# Redesigning a minibinder for a MarR family regulator

Our target is a MarR family transcriptional regulator from Geobacteraceae.

Target sequence: MSPSDNRQLDIGKSVGFLLAKAYQRASLLFKETFEGHDLTPQQFGVLGFLWQEDGLSQSELSARSQIDRTTMGGLIDRLEKEGLVSRRSHPDDRRAYRICLTPRGKALQSELTPLAYSALAKLTAKLDPQEIETLKSLLEKLRS

Starting binder: MSFDERIRDFFRRSGPETLEEARGVAYYYLEYYGAEFNADFSSSGRLSLEEIERLLDLAEPVIRRYLEERQ

Backbone model:
């Protein structure tokens, strides 16, 4: 074997593979924890942004979540069908809508937040607080 | 509501089953609600990592009691 053939990508230790597997585990934990609520991670994320600031436009939700506008439109449609949000007219633009929580959508915050933290705690169970903060800092660098 | 009571209430709603999970839940609770526990946080509204770790150590008896009661 030539020396040039002995160097290959160690896929199992690559940052891309590790990130993909961590995300797969996060998705599984979310599914198990939220089983009784019939809610996807992306739908939960949209609700999460609205719990922080209600009445955001689709464009503002897209920008904050880094979800493209077409996908965001579909997420909003599903949340509206479930009675969790409603579209309201934008005061200065008849073509624009504000996405507002319904009373059911508002009430879910107190119900779902402890469950979300349970799923996160399981995901990061082997990390101490310093490691969690470092991980968050590194992931912010990766997504910017 | 006291620190102990708030943590126990949050555990009842989140349902941690192991010590590691319960410390994790408490960590995320303190990251979010920490300003409510210490007037010294009034200027920033956030606990330092050192303060969170101290409060987690204070929470350990509450965590262990909660897990024992689940048995």
């Amino acid at each position: 074997m030539s020396p040039s053939d002995n160097r290959q990508l160690d896929i199992g230790k690559s940052v891309g593979f590790l990130l993909a597997k961590a995300y797969q585990r996060a998705s599984l934990l979310f599914k198990e924890t939220f089983e009784g609520h019939d809610l996807t991670p992306q739908q939960f994320g949209v609700l999460g942004f609205l719990w922080q600031e209600d009445g955001l436009s689709q464009s503002e939700l897209s920008a904050r979540s880094q979800i493209d506008r077409t996908t965001m439109g579909g997420l909003i449609d599903r949340l509206e069908k479930e009675g969790l949000v409603s579209r309201r007219s934008h005061p200065d633009d008849r073509r624009a809508y504000r996405i507002c929580l319904t009373p059911r959508g508002k009430a879910l915050q107190s119900e779902l937040t402890p469950l979300a933290y349970s799923a996160l705690a399981k995901l990061t169970a082997k990390l101490d607080p310093q490691e969690i903060e470092t991980l968050k800092s590194l992931l912010e660098k990766l997504r910017s | 509501m006291s620190f102990d009571e708030r943590i126990r209430d949050f555990f009842r709603r989140s349902g941690p089953e192991t010590l590691e999970e319960a410390r994790g839940v408490a960590y995320y609770y303190l990251e979010y609600y920490g300003a409510e526990f210490n007037a010294d946080f009034s200027s920033s509204g956030r606990l330092s990592l050192e303060e969170i770790e101290r409060l987690l150590d204070l929470a350990e008896p509450v965590i262990r009691r909660y897990l024992e009661e689940r048995q």

Every structure and outcome we discuss is a model's prediction, and none has been checked by experiment.

## Round 1: Phe10 and Ser14

We begin in the binder's first helix, with Phe10 to Tyr and Ser14 to Trp. Both original residues rest on the target's Pro114; Phe10 also meets its Tyr117, and the Ser14 backbone hydrogen bonds to its Ser118.

Predicted binding is reduced, so the starting design remains our reference. The binder can no longer be placed reliably. Tryptophan may be too bulky here, but we cannot separate the two mutations.

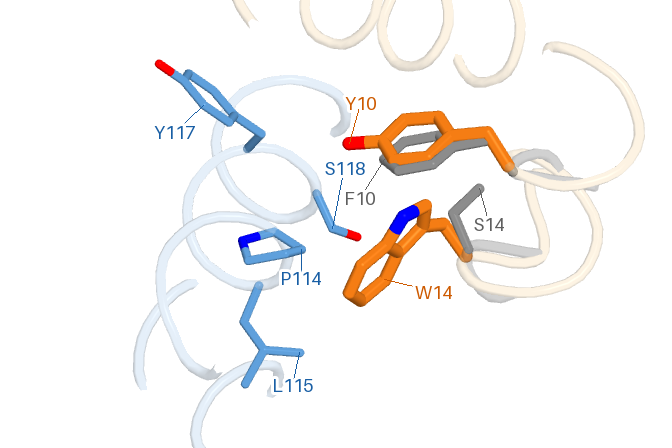
Ser14 to Trp and Phe10 to Tyr near target Pro114, Tyr117 and Ser118, with the old binder overlaid on the new pose, old side chains gray, new ones orange and target residues blue. In every panel, a dashed line is a polar contact in that particular model; the text follows the consensus of the predictions, so the two can differ.

## Round 2: Gly24 and Tyr32

Now we move to the second helix: Gly24 to Asn and Tyr32 to Glu. The glycine only grazes target Ala121, while the tyrosine lies against target Tyr117.

Predicted affinity increases, and this becomes the reference. Asn24 packs against target Ala121 and hydrogen bonds to the target's Thr124 side chain and its backbone at Thr124 and Leu127. Glu32 hardly reaches Tyr117. Elsewhere, binder Glu20 gains contact with target Ala125, and binder Glu53 loosens from target Pro129. The likely benefit is the asparagine's amide, which satisfies polar groups that glycine cannot reach, although Glu32 may contribute.

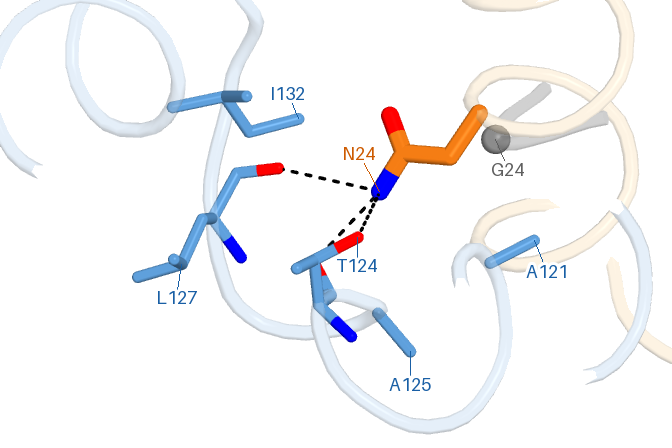
Gly24 to Asn among target Ala121, Thr124 and Leu127.

## Round 3: Phe10 and Tyr28

Take Phe10 to Tyr with Tyr28 to Ile. Phe10 covers target Pro114 and Tyr117. Tyr28, in the second helix, touches target Tyr117, Leu120 and Ala121 and hydrogen bonds to Thr124.

This pair scores far below the reference, with no dependable bound structure. Isoleucine has neither the ring nor the hydroxyl of Tyr28, a plausible cost, though Tyr10 is also a suspect.

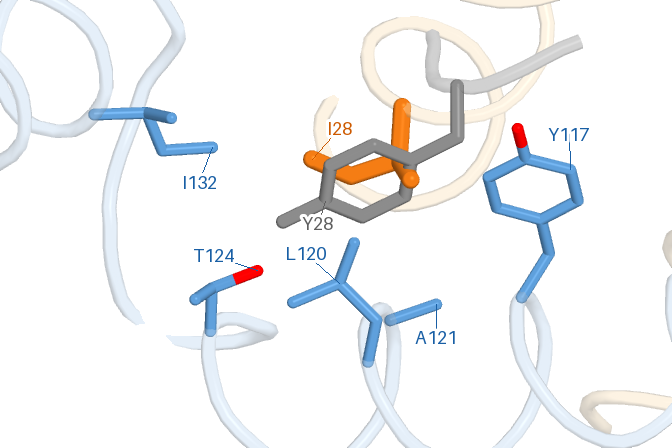
Tyr28 to Ile beside target Tyr117, Leu120 and Thr124.

## Round 4: Asn24 and Glu31

Next come Asn24 to Trp and Glu31 to Trp. Asn24 bonds to the target backbone at Thr124 and Leu127. Glu31, further along the second helix, forms a salt bridge with target Lys136 but sits near the like charge of Glu133.

Predicted binding is greatly reduced, and the pose becomes uncertain. These large rings probably cannot stand in for the specific polar contacts they replace.

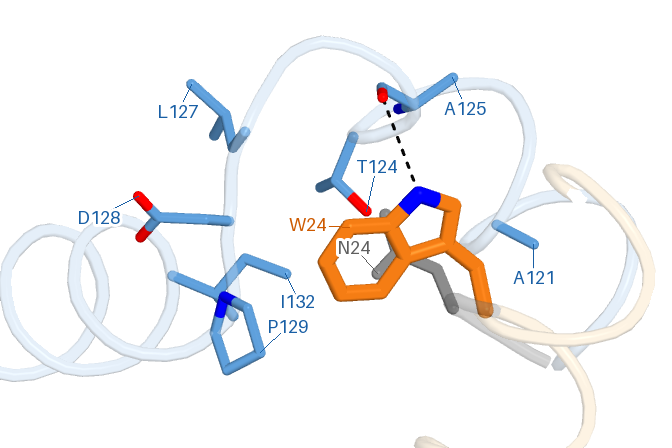
Asn24 to Trp near target Thr124, Leu127 and Ile132.

## Round 5: Asn24 and Val25

Here Asn24 to Trp comes with Val25 to Ile. Beside the hydrogen-bonding asparagine, Val25 just brushes target Tyr117, Ser118 and Ala121.

The design is predicted to bind much worse, and its placement is unreliable. Glu31 is intact this time, so suspicion falls on the shared Trp24, though it is never tested alone.

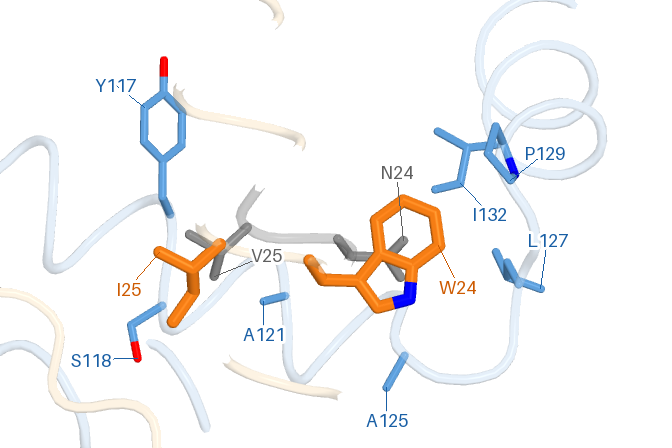
Asn24 to Trp and Val25 to Ile facing target Tyr117, Ala121 and Leu127.

## Round 6: Ser14 and Asn24

What about Ser14 to Ala with Asn24 to Gly? Ser14 contacts target Pro114 and Ser118, and Asn24 engages target Ala121, Thr124 and Leu127.

Predicted affinity decreases sharply, and no convincing complex emerges. Returning to glycine removes the amide and its hydrogen bonds. Yet the starting design also has glycine there, so Ala14, or the absence of Tyr32, may matter too.

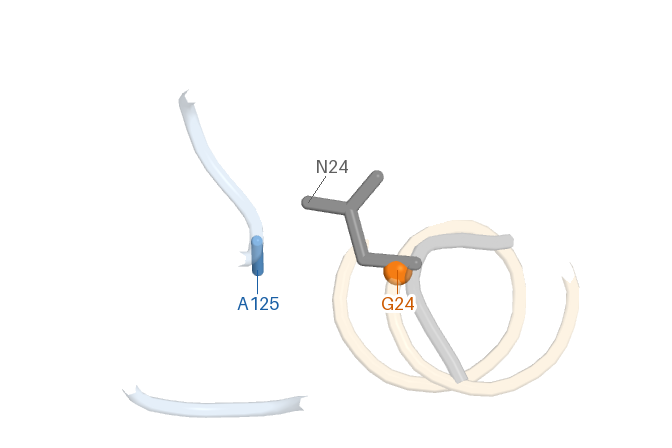
Asn24 to Gly near target Ala125, with the old binder overlaid on the new pose.

## Round 7: Glu20 and Tyr28

Both mutations now fall in the second helix: Glu20 to Asp and Tyr28 to Arg. Glu20 touches target Ala125, while Tyr28 lies across target Tyr117, Leu120 and Ala121 and bonds to Thr124.

The combination is predicted to be harmful. We have no trustworthy contacts to inspect, but a charged arginine seems a poor match for this largely nonpolar patch.

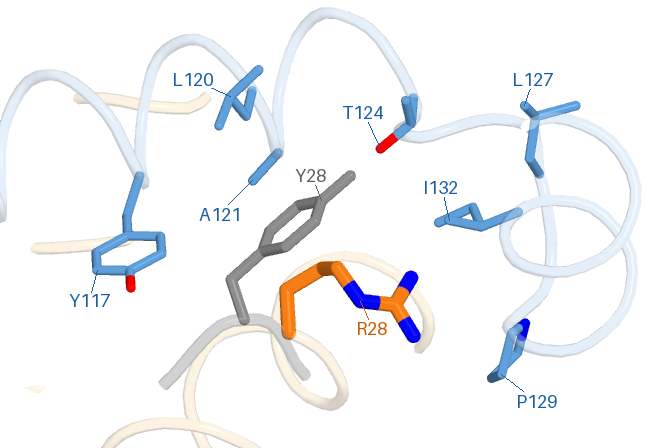
Tyr28 to Arg beside target Tyr117, Leu120 and Thr124.

## Round 8: Phe10 and Glu21

Consider Phe10 to Ser and Glu21 to Arg. Phe10 sits on target Pro114 and Tyr117, and Glu21, in the second helix, leans against target Lys122.

The result falls far below the reference, without a settled binding position. Serine gives up nonpolar surface, and arginine would bring positive charge toward a lysine. Either could be responsible.

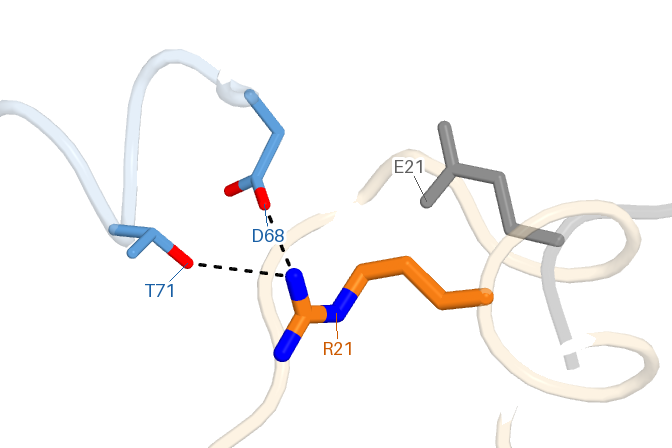
Glu21 to Arg near target Asp68 and Thr71, with the old binder overlaid on the new pose.

## Round 9: Glu21 and Glu31

We turn to Glu21 to Asp and Glu31 to Arg. Glu21 touches target Lys122; Glu31 pairs with target Lys136, close to Glu133.

Predicted binding is strongly reduced, and the interface is unresolved. You might expect arginine to suit Glu133, but it would also trade the Lys136 salt bridge for repulsion. The shorter Asp21 may add to the cost.

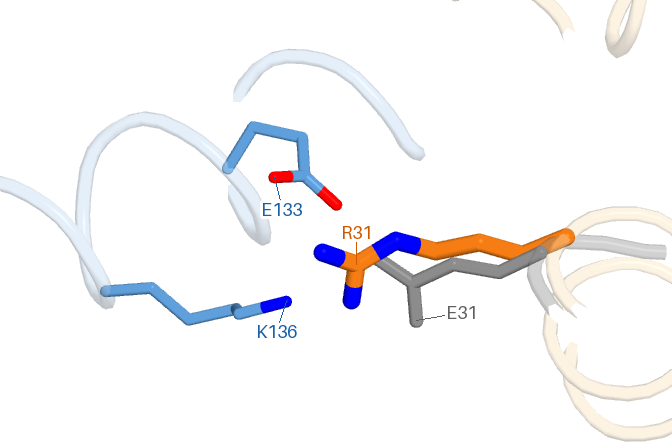
Glu31 to Arg opposite target Glu133 and Lys136.

## Round 10: Phe10 and Glu53

This round combines Phe10 to Arg with Glu53 to Ile. Phe10 meets target Pro114 and Tyr117, whereas Glu53, in the third helix, only skims target Pro129 and Gln130.

Together they are predicted to be very harmful, leaving no credible pose. Since Glu53 makes so little contact, the likelier cause is putting a charge in place of the nonpolar Phe10.

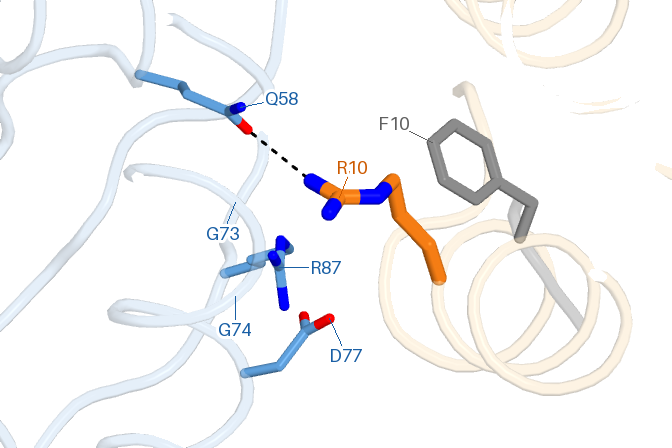
Phe10 to Arg near target Gln58, Asp77 and Arg87, with the old binder overlaid on the new pose.

## Round 11: Arg13 and Ser48

Now we have Arg13 to Lys and Ser48 to Thr. Arg13, in the first helix, rests on target Pro114. Ser48 lies in a loop and makes no lasting contact with the target.

Predicted binding is essentially unchanged, and we keep the reference. Lys13 still touches Pro114, and Thr48 stays out of the interface. Lysine's long, positively charged side chain apparently does the same job as arginine's.

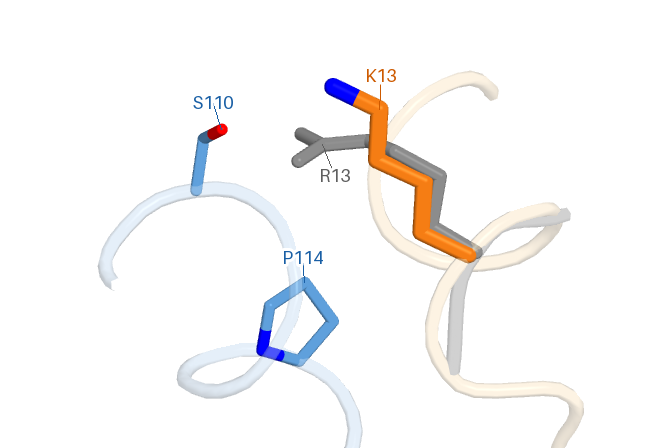
Arg13 to Lys beside target Ser110 and Pro114.

## Round 12: Arg13 and Glu21

The next pair is Arg13 to Met and Glu21 to Ala. The original residues touch target Pro114 and Lys122, respectively.

Predicted affinity decreases steeply, and the binder's position is in doubt. Both mutations remove a charge, so lost electrostatic complementarity is possible, but we cannot say which matters more.

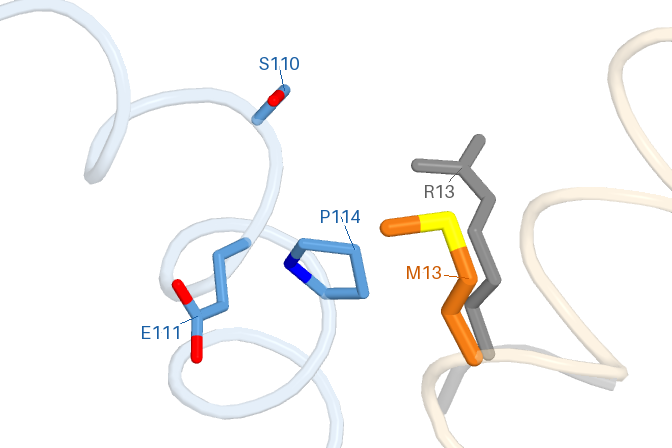
Arg13 to Met near target Ser110, Glu111 and Pro114.

## Round 13: Phe10 and Leu49

Here we make Phe10 to Ile and Leu49 to Phe. Phe10 contacts target Pro114 and Tyr117, while Leu49, in the third helix, contacts target Pro129, Gln130 and Glu133.

Predicted binding is greatly improved, and both mutations enter the reference. Each new side chain keeps its predecessor's partners. Binder Arg23 now reaches target Asp128 and Pro129, and Asn24 reaches target Ile132, while Glu20 and Glu21 lose their packing against target Ala125 and Lys122. Perhaps a smaller nonpolar group at one end and a larger one at the other seat the binder better, but neither earns the credit alone.

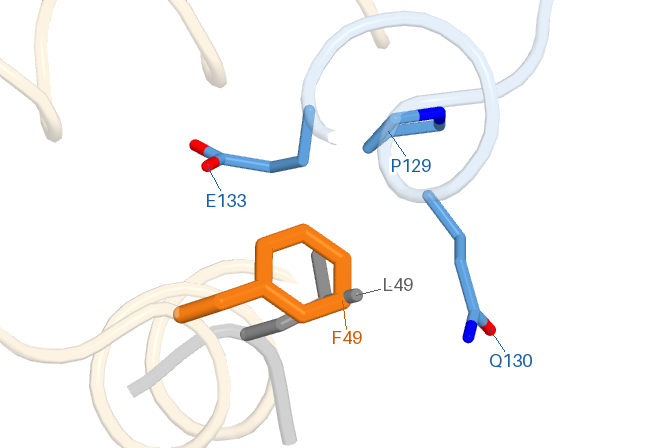
Leu49 to Phe against target Pro129, Gln130 and Glu133.

## Round 14: Ile10 and Ser14

Within the first helix, we try Ile10 to Val and Ser14 to Leu. Ile10 touches target Pro114 and Tyr117, and Ser14 sits against target Pro114 and Ser118.

This design scores well below the reference, a large drop, and cannot be positioned with confidence. Valine may be too short to maintain the packing, or leucine too large for the serine's space.

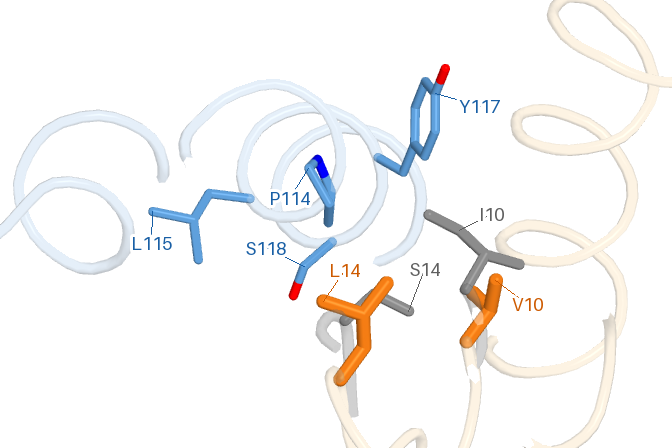
Ser14 to Leu and Ile10 to Val near target Pro114, Tyr117 and Ser118.

## Round 15: Glu20 and Asp57

Now take Glu20 to Asp with Asp57 to Arg. Glu20 at this point only grazes target Ala125, and Asp57, in the third helix, has no consistent partner on the target.

The pair is predicted to be helpful and gives us a new reference. Asp20 settles against Ala125, while Arg57 makes no steady contact. The restored packing may help, as may the altered overall charge; the contacts do not settle it. This also suggests that Arg28 is the main problem in round 7.

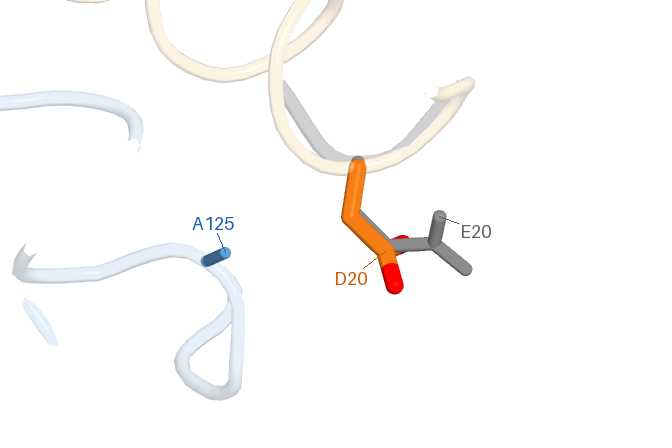
Glu20 to Asp beside target Ala125.

## Round 16: Asn24 and Tyr33

In the second helix, we make Asn24 to Val and Tyr33 to Trp. Asn24 touches target Ala121 and Ile132 and bonds to the backbone of Thr124 and Leu127. Tyr33 lightly brushes target Gln109 and Tyr117.

The variant is predicted to bind far worse. Val24 preserves the packing but loses the hydrogen bonds, and Trp33 only skims Tyr117. Binder Arg23 also loses its hold on target Leu127, Asp128 and Pro129. Packing alone therefore seems insufficient at position 24, although Trp33 may share the blame.

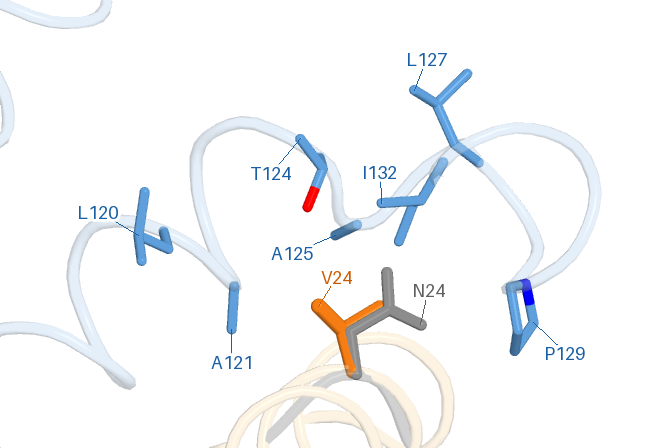
Asn24 to Val among target Ala121, Thr124, Leu127 and Ile132.

## Round 17: Arg13 and Ser14

We come to Arg13 to Tyr and Ser14 to Phe. Both original residues touch target Pro114; Arg13 also bonds to the target backbone at Ser110, and the Ser14 backbone bonds to target Ser118.

Predicted binding is much reduced, with no reliable arrangement of the complex. The rings may crowd this stretch of the target's helix, consistent with the other bulky replacements of Ser14.

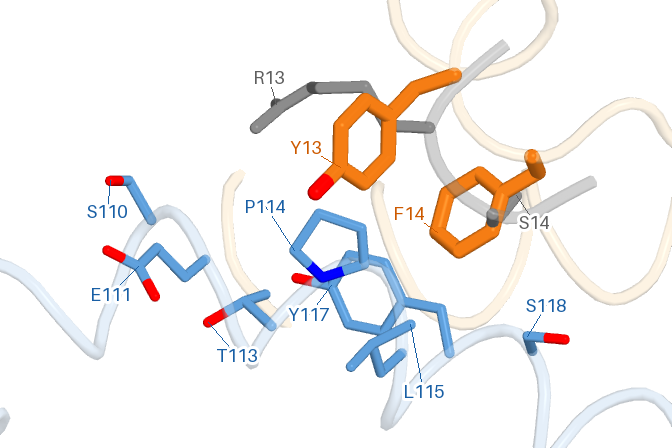
Ser14 to Phe and Arg13 to Tyr along target Ser110, Pro114 and Ser118.

## What this target wants

The best design comes from round 15 and is predicted to bind far better than the start. It carries Phe10 to Ile, Glu20 to Asp, Gly24 to Asn, Tyr32 to Glu, Leu49 to Phe and Asp57 to Arg.

Final binder: MSFDERIRDIFRRSGPETLDEARNVAYYYLEEYGAEFNADFSSSGRLSFEEIERLLRLAEPVIRRYLEERQ

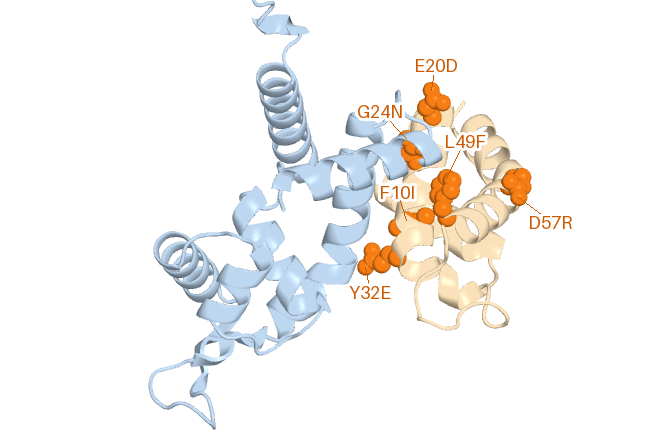
The final complex, with the target pale blue, the binder pale orange and side chains that differ from the start as orange spheres.

The predictions favor an interface centered on the binder's second helix. Asn24 offers a compact amide to the target backbone at Thr124 and Leu127. Tyr28 lays a ring against target Tyr117, Leu120 and Ile132 and bonds to Thr124. Around them, binder Tyr27 and Glu31 engage target Lys136, Glu32 now bonds to target Tyr117, and Asp20 and Arg23 meet the target's loop from Ala125 to Leu127 and Asp128.

On either side, they favor nonpolar packing around the target's prolines: Ile10 at Pro114 and Phe49 at Pro129. Binder position 13 appears to suit arginine or lysine, and position 14 its small serine.

Because the mutations come in pairs, each warning is an inference. Still, the predictions argue against serine or arginine at binder position 10, bulk at 14, replacing Asn24 or Tyr28, and giving up the glutamates at 21 and 31.